Designing a nanobody against a MafI family immunity protein

The target is a MafI family immunity protein from Bacillota, or possibly one domain of it. Its site is a largely helical surface where acidic side chains surround hydrophobic and aromatic ones. All structures and binding effects here are computed rather than measured, and they may be mistaken.

Target sequence: MNMDIILDIAKRIKLPTKDIELIGEYLEYREWGIAFEVLCSAIEYDKIQISLVDYSEIKQIGEYMEMDKELWEVFKI

Starting nanobody: QVQLQESGGGLVQSGGSLRLSCAASRNISSLFIIGWYRQAPGNQRELVASISRRGYASYVDSVKGRFTISRDIAENTVYLQMNSLNPEDTAVYYCKGTDRRRGDLDEYWGKGTQVTVSS

Backbone model:
């Protein structure tokens, strides 16, 4: 799985600019877990509207990296 | 507003250890990410290690296995344990806090603490 998808999703769902920049920084250091946490935390905190397709992709990434499912299960679809 | 104060820097011989501390003026459990950056003369400031609110620690490759980031919520402090130091670790080390605000991120920096590793 190519972790640049975390940044692609962030841009597609229009996260705030500073969140997109922070995700990009962590991906450059290959710190994929924190990059994913930035994505999920931004969605939750700013209540960003996402589609079922977006949710499914985020869930797949989180499961692939074996991260805490609470990171994405708090989203309201 | 958050004030961050680093301490624990100094002179150490190659192979030695140091523990840096970053004391925060506000409850650190409320900060989204706290991290350590370093800057050697003539270089850009670079990431060293981070710890998220959920406790996920991350490290750049050059320090993995040698450095450990941790936090003590009761003492309101984040630590960087640095082992097996070498002269390339010589830098000013800065603590950075990141907090969420609606649609934005606030960033806070400490003043830095010098770490010098002699050969």
């Amino acid at each position: 799985m190519n972790m640049d998808i975390i940044l692609d999703i962030a841009k597609r769902i229009k996260l705030p600019t500073k969140d997109i920049e922070l995700i990009g920084e962590y991906l450059e250091y290959r710190e994929w877990g924190i990059a994913f946490e930035v994505l999920c935390s931004a969605i939750e905190y700013d209540k960003i509207q996402i589609s079922l397709v977006d949710y499914s992709e985020i869930k797949q990434i989180g499961e692939y990296m074996e991260m805490d499912k609470e990171l994405w299960e708090v989203f309201k679809i | 507003q958050v004030q961050l104060q680093e301490s624990g820097g100094g002179l150490v011989q190659s192979g030695g250890s140091l523990r840096l501390s970053c004391a925060a003026s506000r409850n650190i459990s409320s900060l989204f990410i706290i991290g350590w950056y370093r800057q050697a003369p003539g270089n850009q400031r670079e990431l060293v290690a981070s710890i998220s609110r959920r406790g996920y620690a991350s490290y750049v490759d050059s320090v993995k296995g040698r450095f450990t980031i941790s936090r003590d919520i009761a003492e309101n402090t984040v630590y960087l344990q640095m082992n097996s130091l070498n002269p390339e670790d010589t830098a000013v080390y800065y603590c950075k806090g990141t907090d969420r605000r609606r649609g934005d991120l606030d960033e806070y920096w400490g003043k830095g603490t010098q770490v010098t590793v002699s050969s």

Numbering runs sequentially along each chain, without an antibody scheme. Every replacement is in the binder and is made on the reference, the best design so far.

1. Binder S58 in CDR2 rests against target E31 and I34. In CDR3, R101 grazes target Y45 and D46, and the G103 backbone hydrogen-bonds to target D46. Does S58I/R101H/G103L improve or worsen binding?

Prediction: It worsens it. I58 adds packing on target Y26, L103 adds packing on D46, and H101 stays peripheral. However, binder R100 loses its hydrogen bond to the target V38 backbone, and binder L105 leaves target L22. Those losses may outweigh the gains, though no single replacement can be blamed.

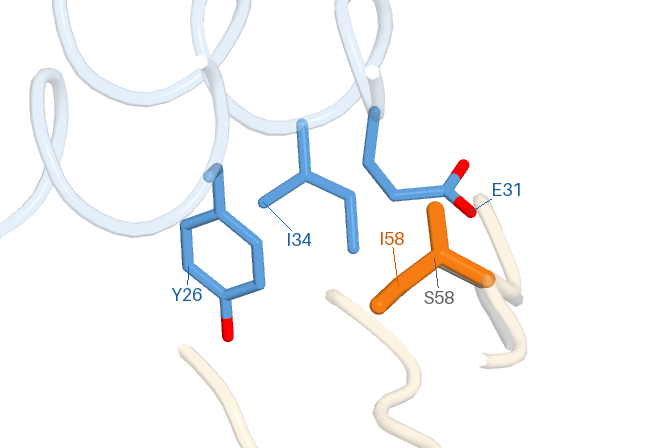
S58I beside target Y26, E31 and I34, with the old side chain gray, the new one orange and target residues blue. Dashes in these pictures mark polar contacts in a single prediction; a bond that most other predictions lack is treated as absent in the text.

2. Binder F32 in CDR1 lies against target E37, V38 and S41. Is F32L favourable or unfavourable for binding?

Prediction: Favourable, and this variant becomes the reference. L32 only brushes target L22, V38 and S41, but binder I33 gains target L22 and I34, and binder S52 also reaches I34. The smaller side chain probably lets its neighbours settle closer, despite lost contacts from binder Y56 to target E37 and from the binder R100 backbone to target Y45.

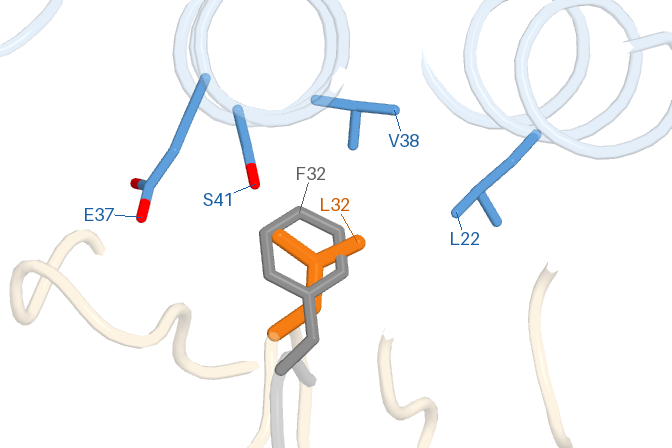
F32L with target L22, E37, V38 and S41.

3. Binder R53 in CDR2 skims target E37, while R101 and R102 in CDR3 skim target Y45 and D46. Should R53S/R101K/R102Y bind worse than the reference?

Prediction: Yes, worse. S53 hydrogen-bonds to E37, Y102 packs on D46, and K101 remains marginal. Binder S52 loses target I34, and binder R100 loses its bond to the target V38 backbone. Reduced positive charge near an acidic surface may also contribute.

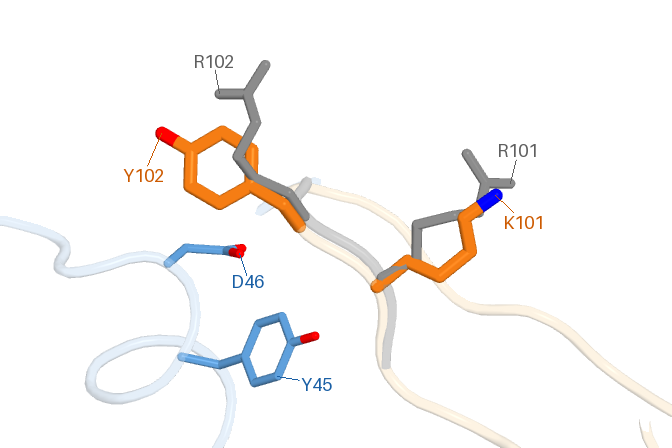
R102Y and R101K near target Y45 and D46.

4. In CDR3, binder R100 forms a salt bridge with target D19, hydrogen-bonds to S41 and the V38 backbone, and packs on S41, A42 and Y45. Binder R102 is peripheral. Binder L105 packs on target K18, D19 and L22, its backbone bonding to K18. After R100L/R102V/L105H, does binding go down?

Prediction: Yes, sharply. L100 contacts only target Y45, which V102 also touches, and H105 has just a hydrogen bond to D19. Losing both the arginine's polar network and the leucine's packing is the likely cause, though their shares cannot be separated.

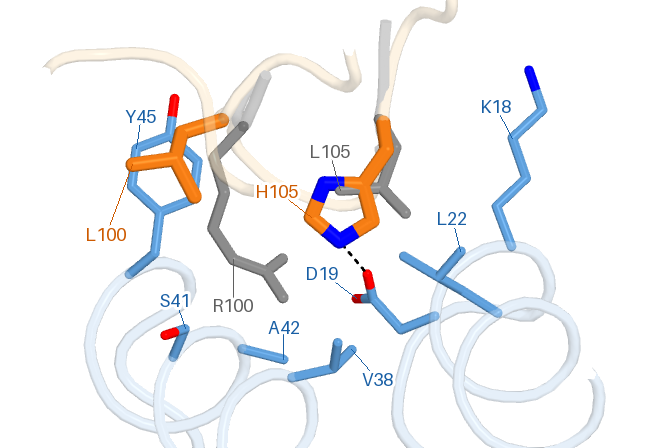
R100L and L105H with target K18, D19, L22, V38, S41, A42 and Y45.

5. Binder L105 sits against target K18, D19 and L22. Would L105I be preferred over the reference?

Prediction: No, the reference binds better. I105 still packs on K18 and D19, but loses L22 and the backbone bond to K18, while binder S52 loses target I34. Branching next to the backbone seems to fit less well in this version of the loop.

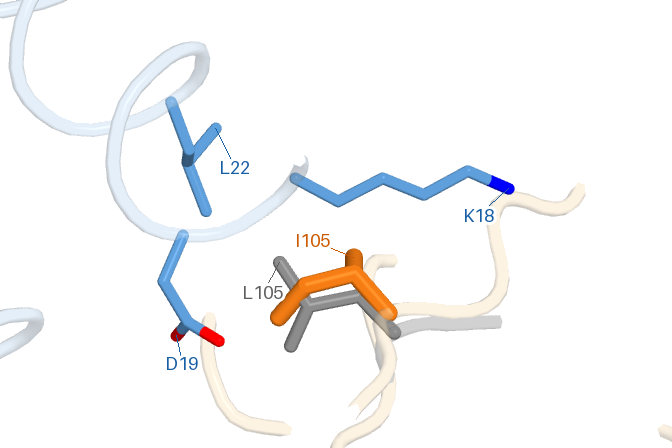
L105I against target K18, D19 and L22.

6. Binder R101 makes only glancing contact with target Y45 and D46. Does R101K alone improve or worsen binding?

Prediction: Neither; it looks neutral, and the reference stays. Lysine keeps the charge and the same faint contacts, so arginine appears to offer nothing special here.

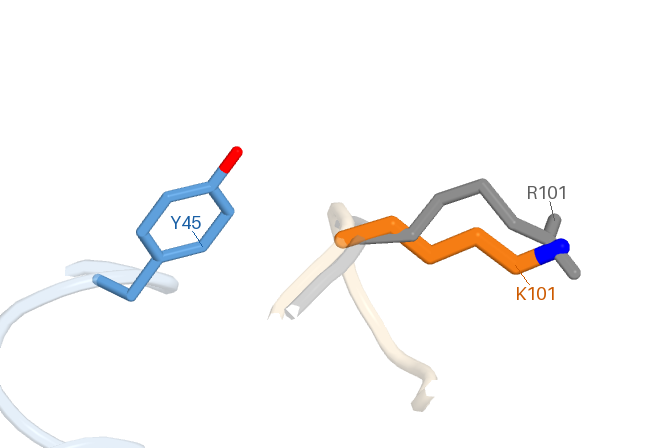
R101K near target Y45.

7. Binder R53 lies at the fringe of the interface, near target E37. Is R53H favourable or unfavourable?

Prediction: Neither, so it is not carried forward. H53 is just as peripheral, suggesting that this side chain contributes little. The salt bridge from binder D61 to target R30 also disappears without evident cost.

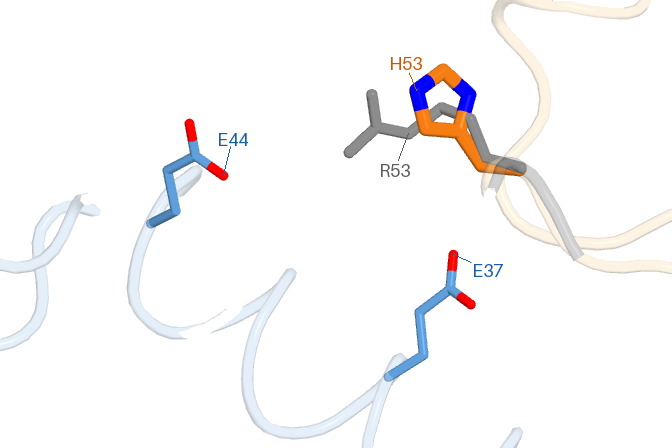
R53H near target E37 and E44.

8. Binder S52 in CDR2 packs on target I34 and hydrogen-bonds to E37. In CDR3, T98 grazes target L22 and L105 contacts target K18, D19 and L22. Should S52T/T98H/L105I bind worse than the reference?

Prediction: Yes, it should. T52 adds packing on E37 and H98 on L22, while I105 loses K18. Elsewhere, binder I33, Y37 and S50 lose contacts with target L22, E25 and Y26 respectively. The binder may be shifting away from that helix, with no one replacement clearly responsible.

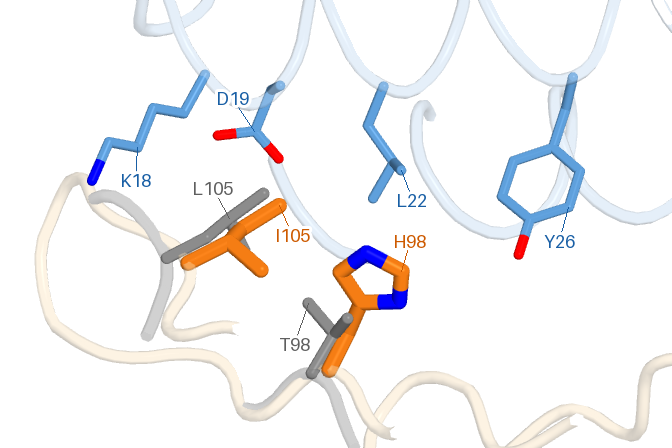
L105I and T98H with target K18, D19, L22 and Y26.

9. Binder Y56 in CDR2 packs on target M67 and hydrogen-bonds to the D68 backbone. After Y56R, does binding go down?

Prediction: No, it stays level, and tyrosine is retained. R56 packs on target G33, I34 and M67 and forms a salt bridge with E37. The bond to D68 goes, as does one from the binder R54 backbone to E37, so gains and losses plausibly cancel.

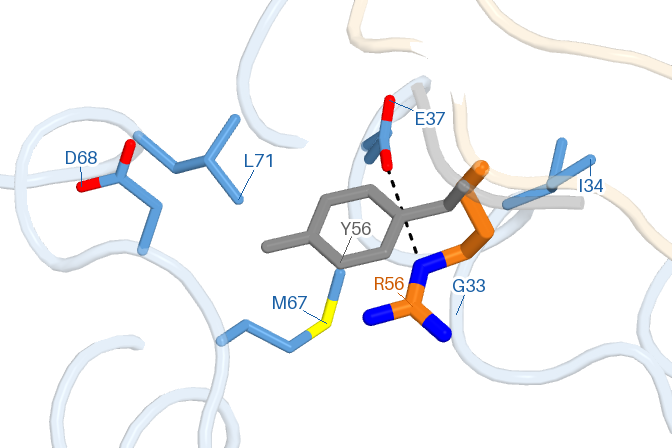
Y56R among target G33, I34, E37, M67, D68 and L71.

10. Binder L105 combines packing on target K18, D19 and L22 with a backbone bond to K18. Would L105M be preferred over the reference?

Prediction: No, the reference binds better. M105 touches the same residues but lacks the backbone bond. That loss, or the cost of ordering a more flexible side chain, could explain the decline.

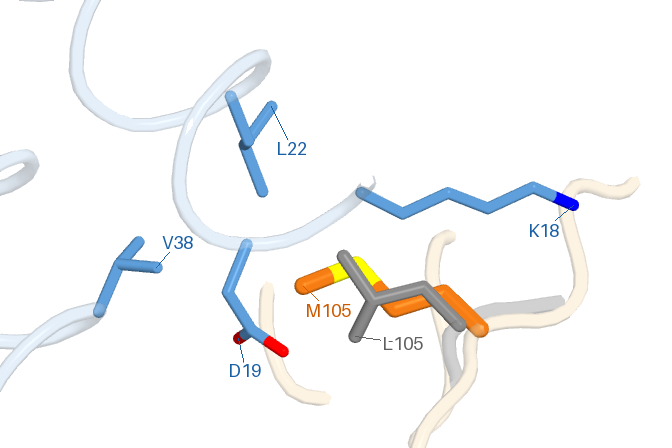
L105M with target K18, D19, L22 and V38.

11. Binder R100 links target D19 with V38, S41, A42 and Y45. Does R100K improve or worsen binding?

Prediction: Neither, and arginine stays. K100 forms salt bridges with D19 and D46 and packs on A42 and Y45, but gives up the bonds to V38 and S41. Binder R53 and R102 gain contacts with target Y45, while binder D104 and L105 lose interactions with target K18. A long, positive side chain seems to suffice, even with different partners.

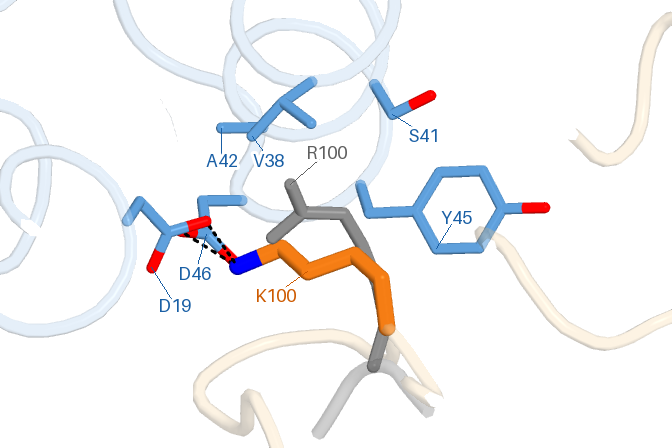
R100K with target D19, V38, S41, A42, Y45 and D46.

12. Binder S50 in CDR2 both packs on and hydrogen-bonds to target Y26. Is S50T favourable or unfavourable?

Prediction: Unfavourable. T50 packs on target Y26 and I34, but its hydrogen bond moves to E31. Binder I33 and S52 lose I34, and the binder Y59 backbone loses its bond to E31. The extra methyl group probably crowds a closely fitted spot.

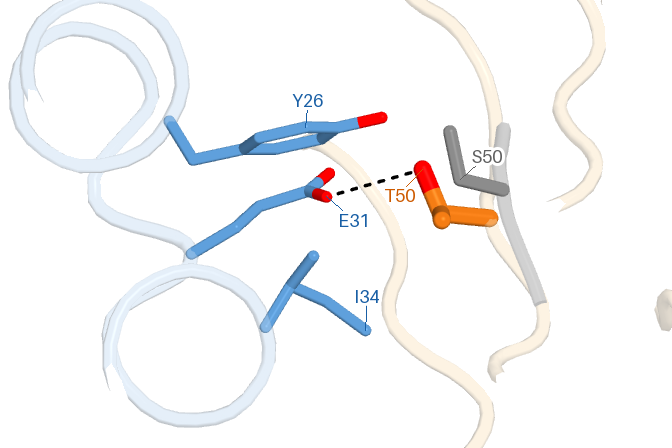
S50T with target Y26, E31 and I34.

13. In CDR2, binder S50 bonds to target Y26 and the Y59 backbone to target E31. Binder L105 packs on target K18, D19 and L22. Should S50D/Y59M/L105R bind worse than the reference?

Prediction: Yes, far worse. D50 keeps the Y26 contacts, M59 hardly reaches E31, and R105 packs only on L22 while bonding to the K18 backbone. Binder I33, Y37 and L47 lose contacts with target L22, E25 and Y26 respectively. Putting charges beside hydrophobic residues may be costly, but the replacements are not tested separately.

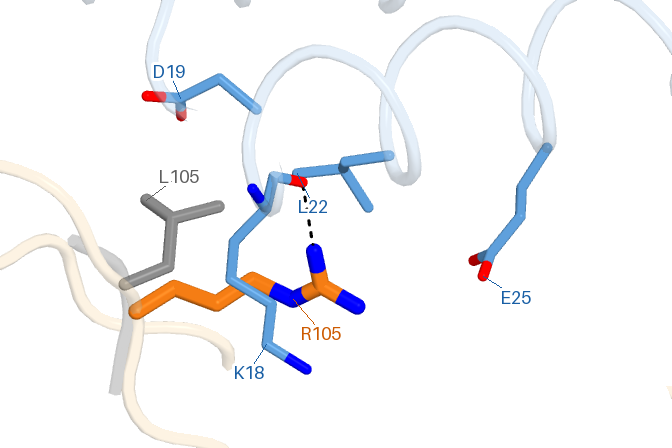
L105R with target K18, D19, L22 and E25.

14. In CDR3, binder R101 grazes target Y45 and D46, D104 packs on and forms a salt bridge with target K18, and L105 contacts target K18, D19 and L22. After R101K/D104G/L105I, does binding go down?

Prediction: No, it goes up, and all three replacements enter the reference. K101 stays peripheral, G104 gives up the salt bridge and brushes target P16, D19 and D46, and I105 packs on K18 and L22 without the backbone bond. Since R101K alone looks neutral and L105I alone unfavourable, the gain likely comes from D104G or the combination. Glycine may relax the loop, and it removes a negative charge near target acids.

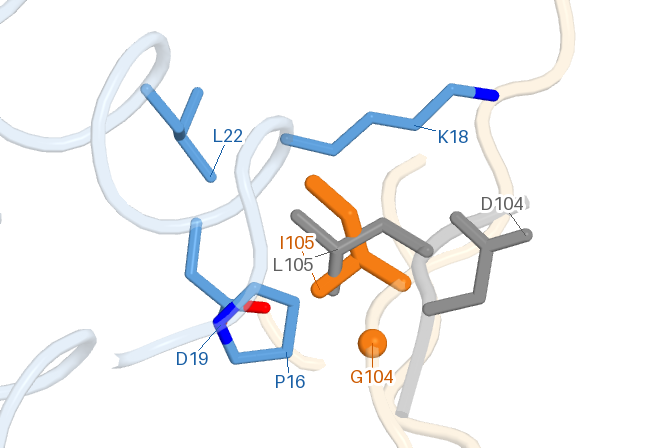
L105I and D104G with target P16, K18, D19 and L22.

15. Binder S52 touches target I34 and hydrogen-bonds to E37. Would S52T alone be preferred over the new reference?

Prediction: No, the reference binds much better. T52 keeps these contacts and adds packing on E37. However, binder Y56 gains target G33 and I34 while losing its bond to D68, and binder Y37 and S50 lose packing on target E25 and Y26. As may be the case in variant 8, the added methyl seems to displace neighbours.

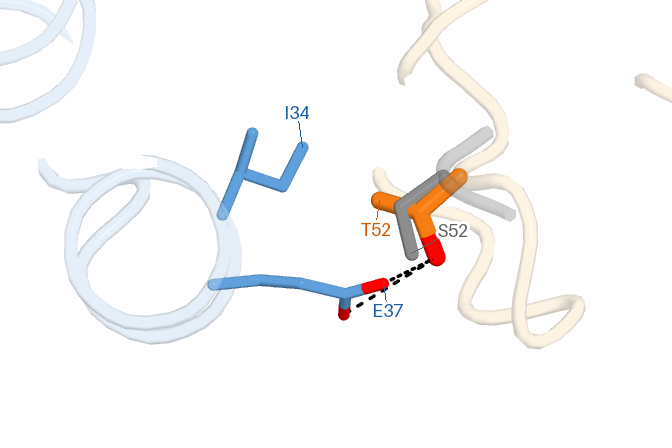
S52T against target I34 and E37.

16. Binder A57 in CDR2 only just reaches target E31. Does A57L improve or worsen binding?

Prediction: It improves it, and the variant becomes the reference. L57 merely grazes target E31 and I34, so its own contacts do not explain the gain. The effect may be indirect: binder S58 takes over packing on target Y26 from S50, and binder K64 regains a salt bridge with E31.

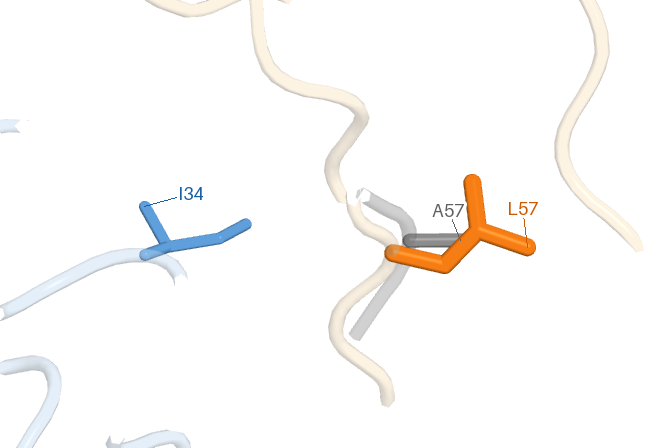
A57L near target I34.

17. The backbone of binder G103 in CDR3 hydrogen-bonds to target D46. Is G103D favourable or unfavourable?

Prediction: Neither, so glycine remains. D103 keeps the backbone bond but brings a like charge close to D46. Exposure to solvent may soften the repulsion.

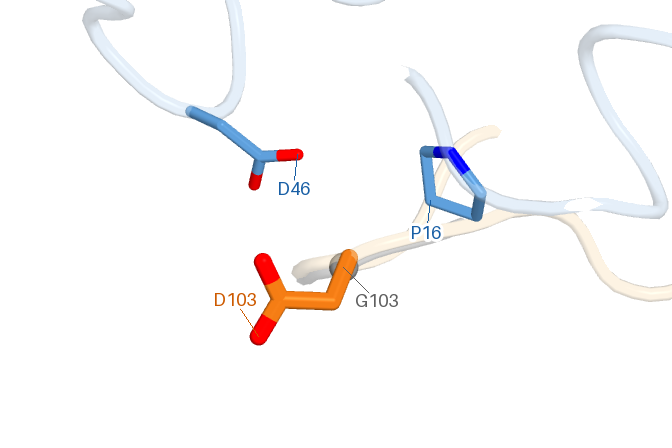
G103D near target P16 and D46.

18. Binder I33 in CDR1 nestles against target L22, Y26 and I34. Should I33K bind worse than the reference?

Prediction: Yes, far worse. The variant yields no reliable bound arrangement, so its contacts cannot be described. Burying a charge in this hydrophobic patch is the likely difficulty.

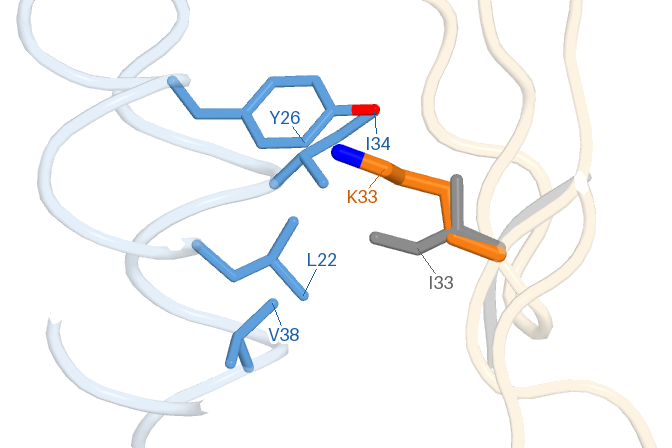
I33K laid onto the earlier design's pose, with target L22, Y26, I34 and V38.

The best design is variant 16, carrying F32L/A57L/R101K/D104G/L105I. It is predicted to bind far better than the start, and its interface is modelled with confidence.

Final sequence: QVQLQESGGGLVQSGGSLRLSCAASRNISSLLIIGWYRQAPGNQRELVASISRRGYLSYVDSVKGRFTISRDIAENTVYLQMNSLNPEDTAVYYCKGTDRKRGGIDEYWGKGTQVTVSS

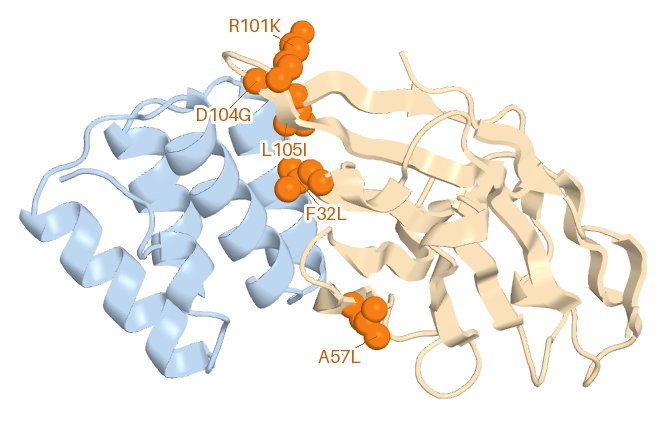
The final complex, with the target pale blue, the binder pale orange and side chains that differ from the start as orange spheres.

The predictions favour a binder that covers target L22, Y26 and I34 with a hydrophobic side chain at 33, supported by small serines at 50 and 52. Position 100 suits a long, positive side chain reaching target D19, either arginine or lysine. Position 105 suits aliphatic packing on target K18 and L22, with leucine preferred in the original loop and isoleucine succeeding alongside G104 and K101. Leucine is favoured at 32 and 57, apparently through its neighbours.

Around this core, the model has binder Y37 bonding to target E25, binder L47 and V60 packing on target Y29, and binder R54, D61 and K64 pairing with opposite charges, though none of these is varied. Positions 53, 56, 101 and 103 tolerate the single replacements tried. The predictions argue against lysine at 33, threonine at 50 or 52, and added contacts that come at the expense of the surrounding fit.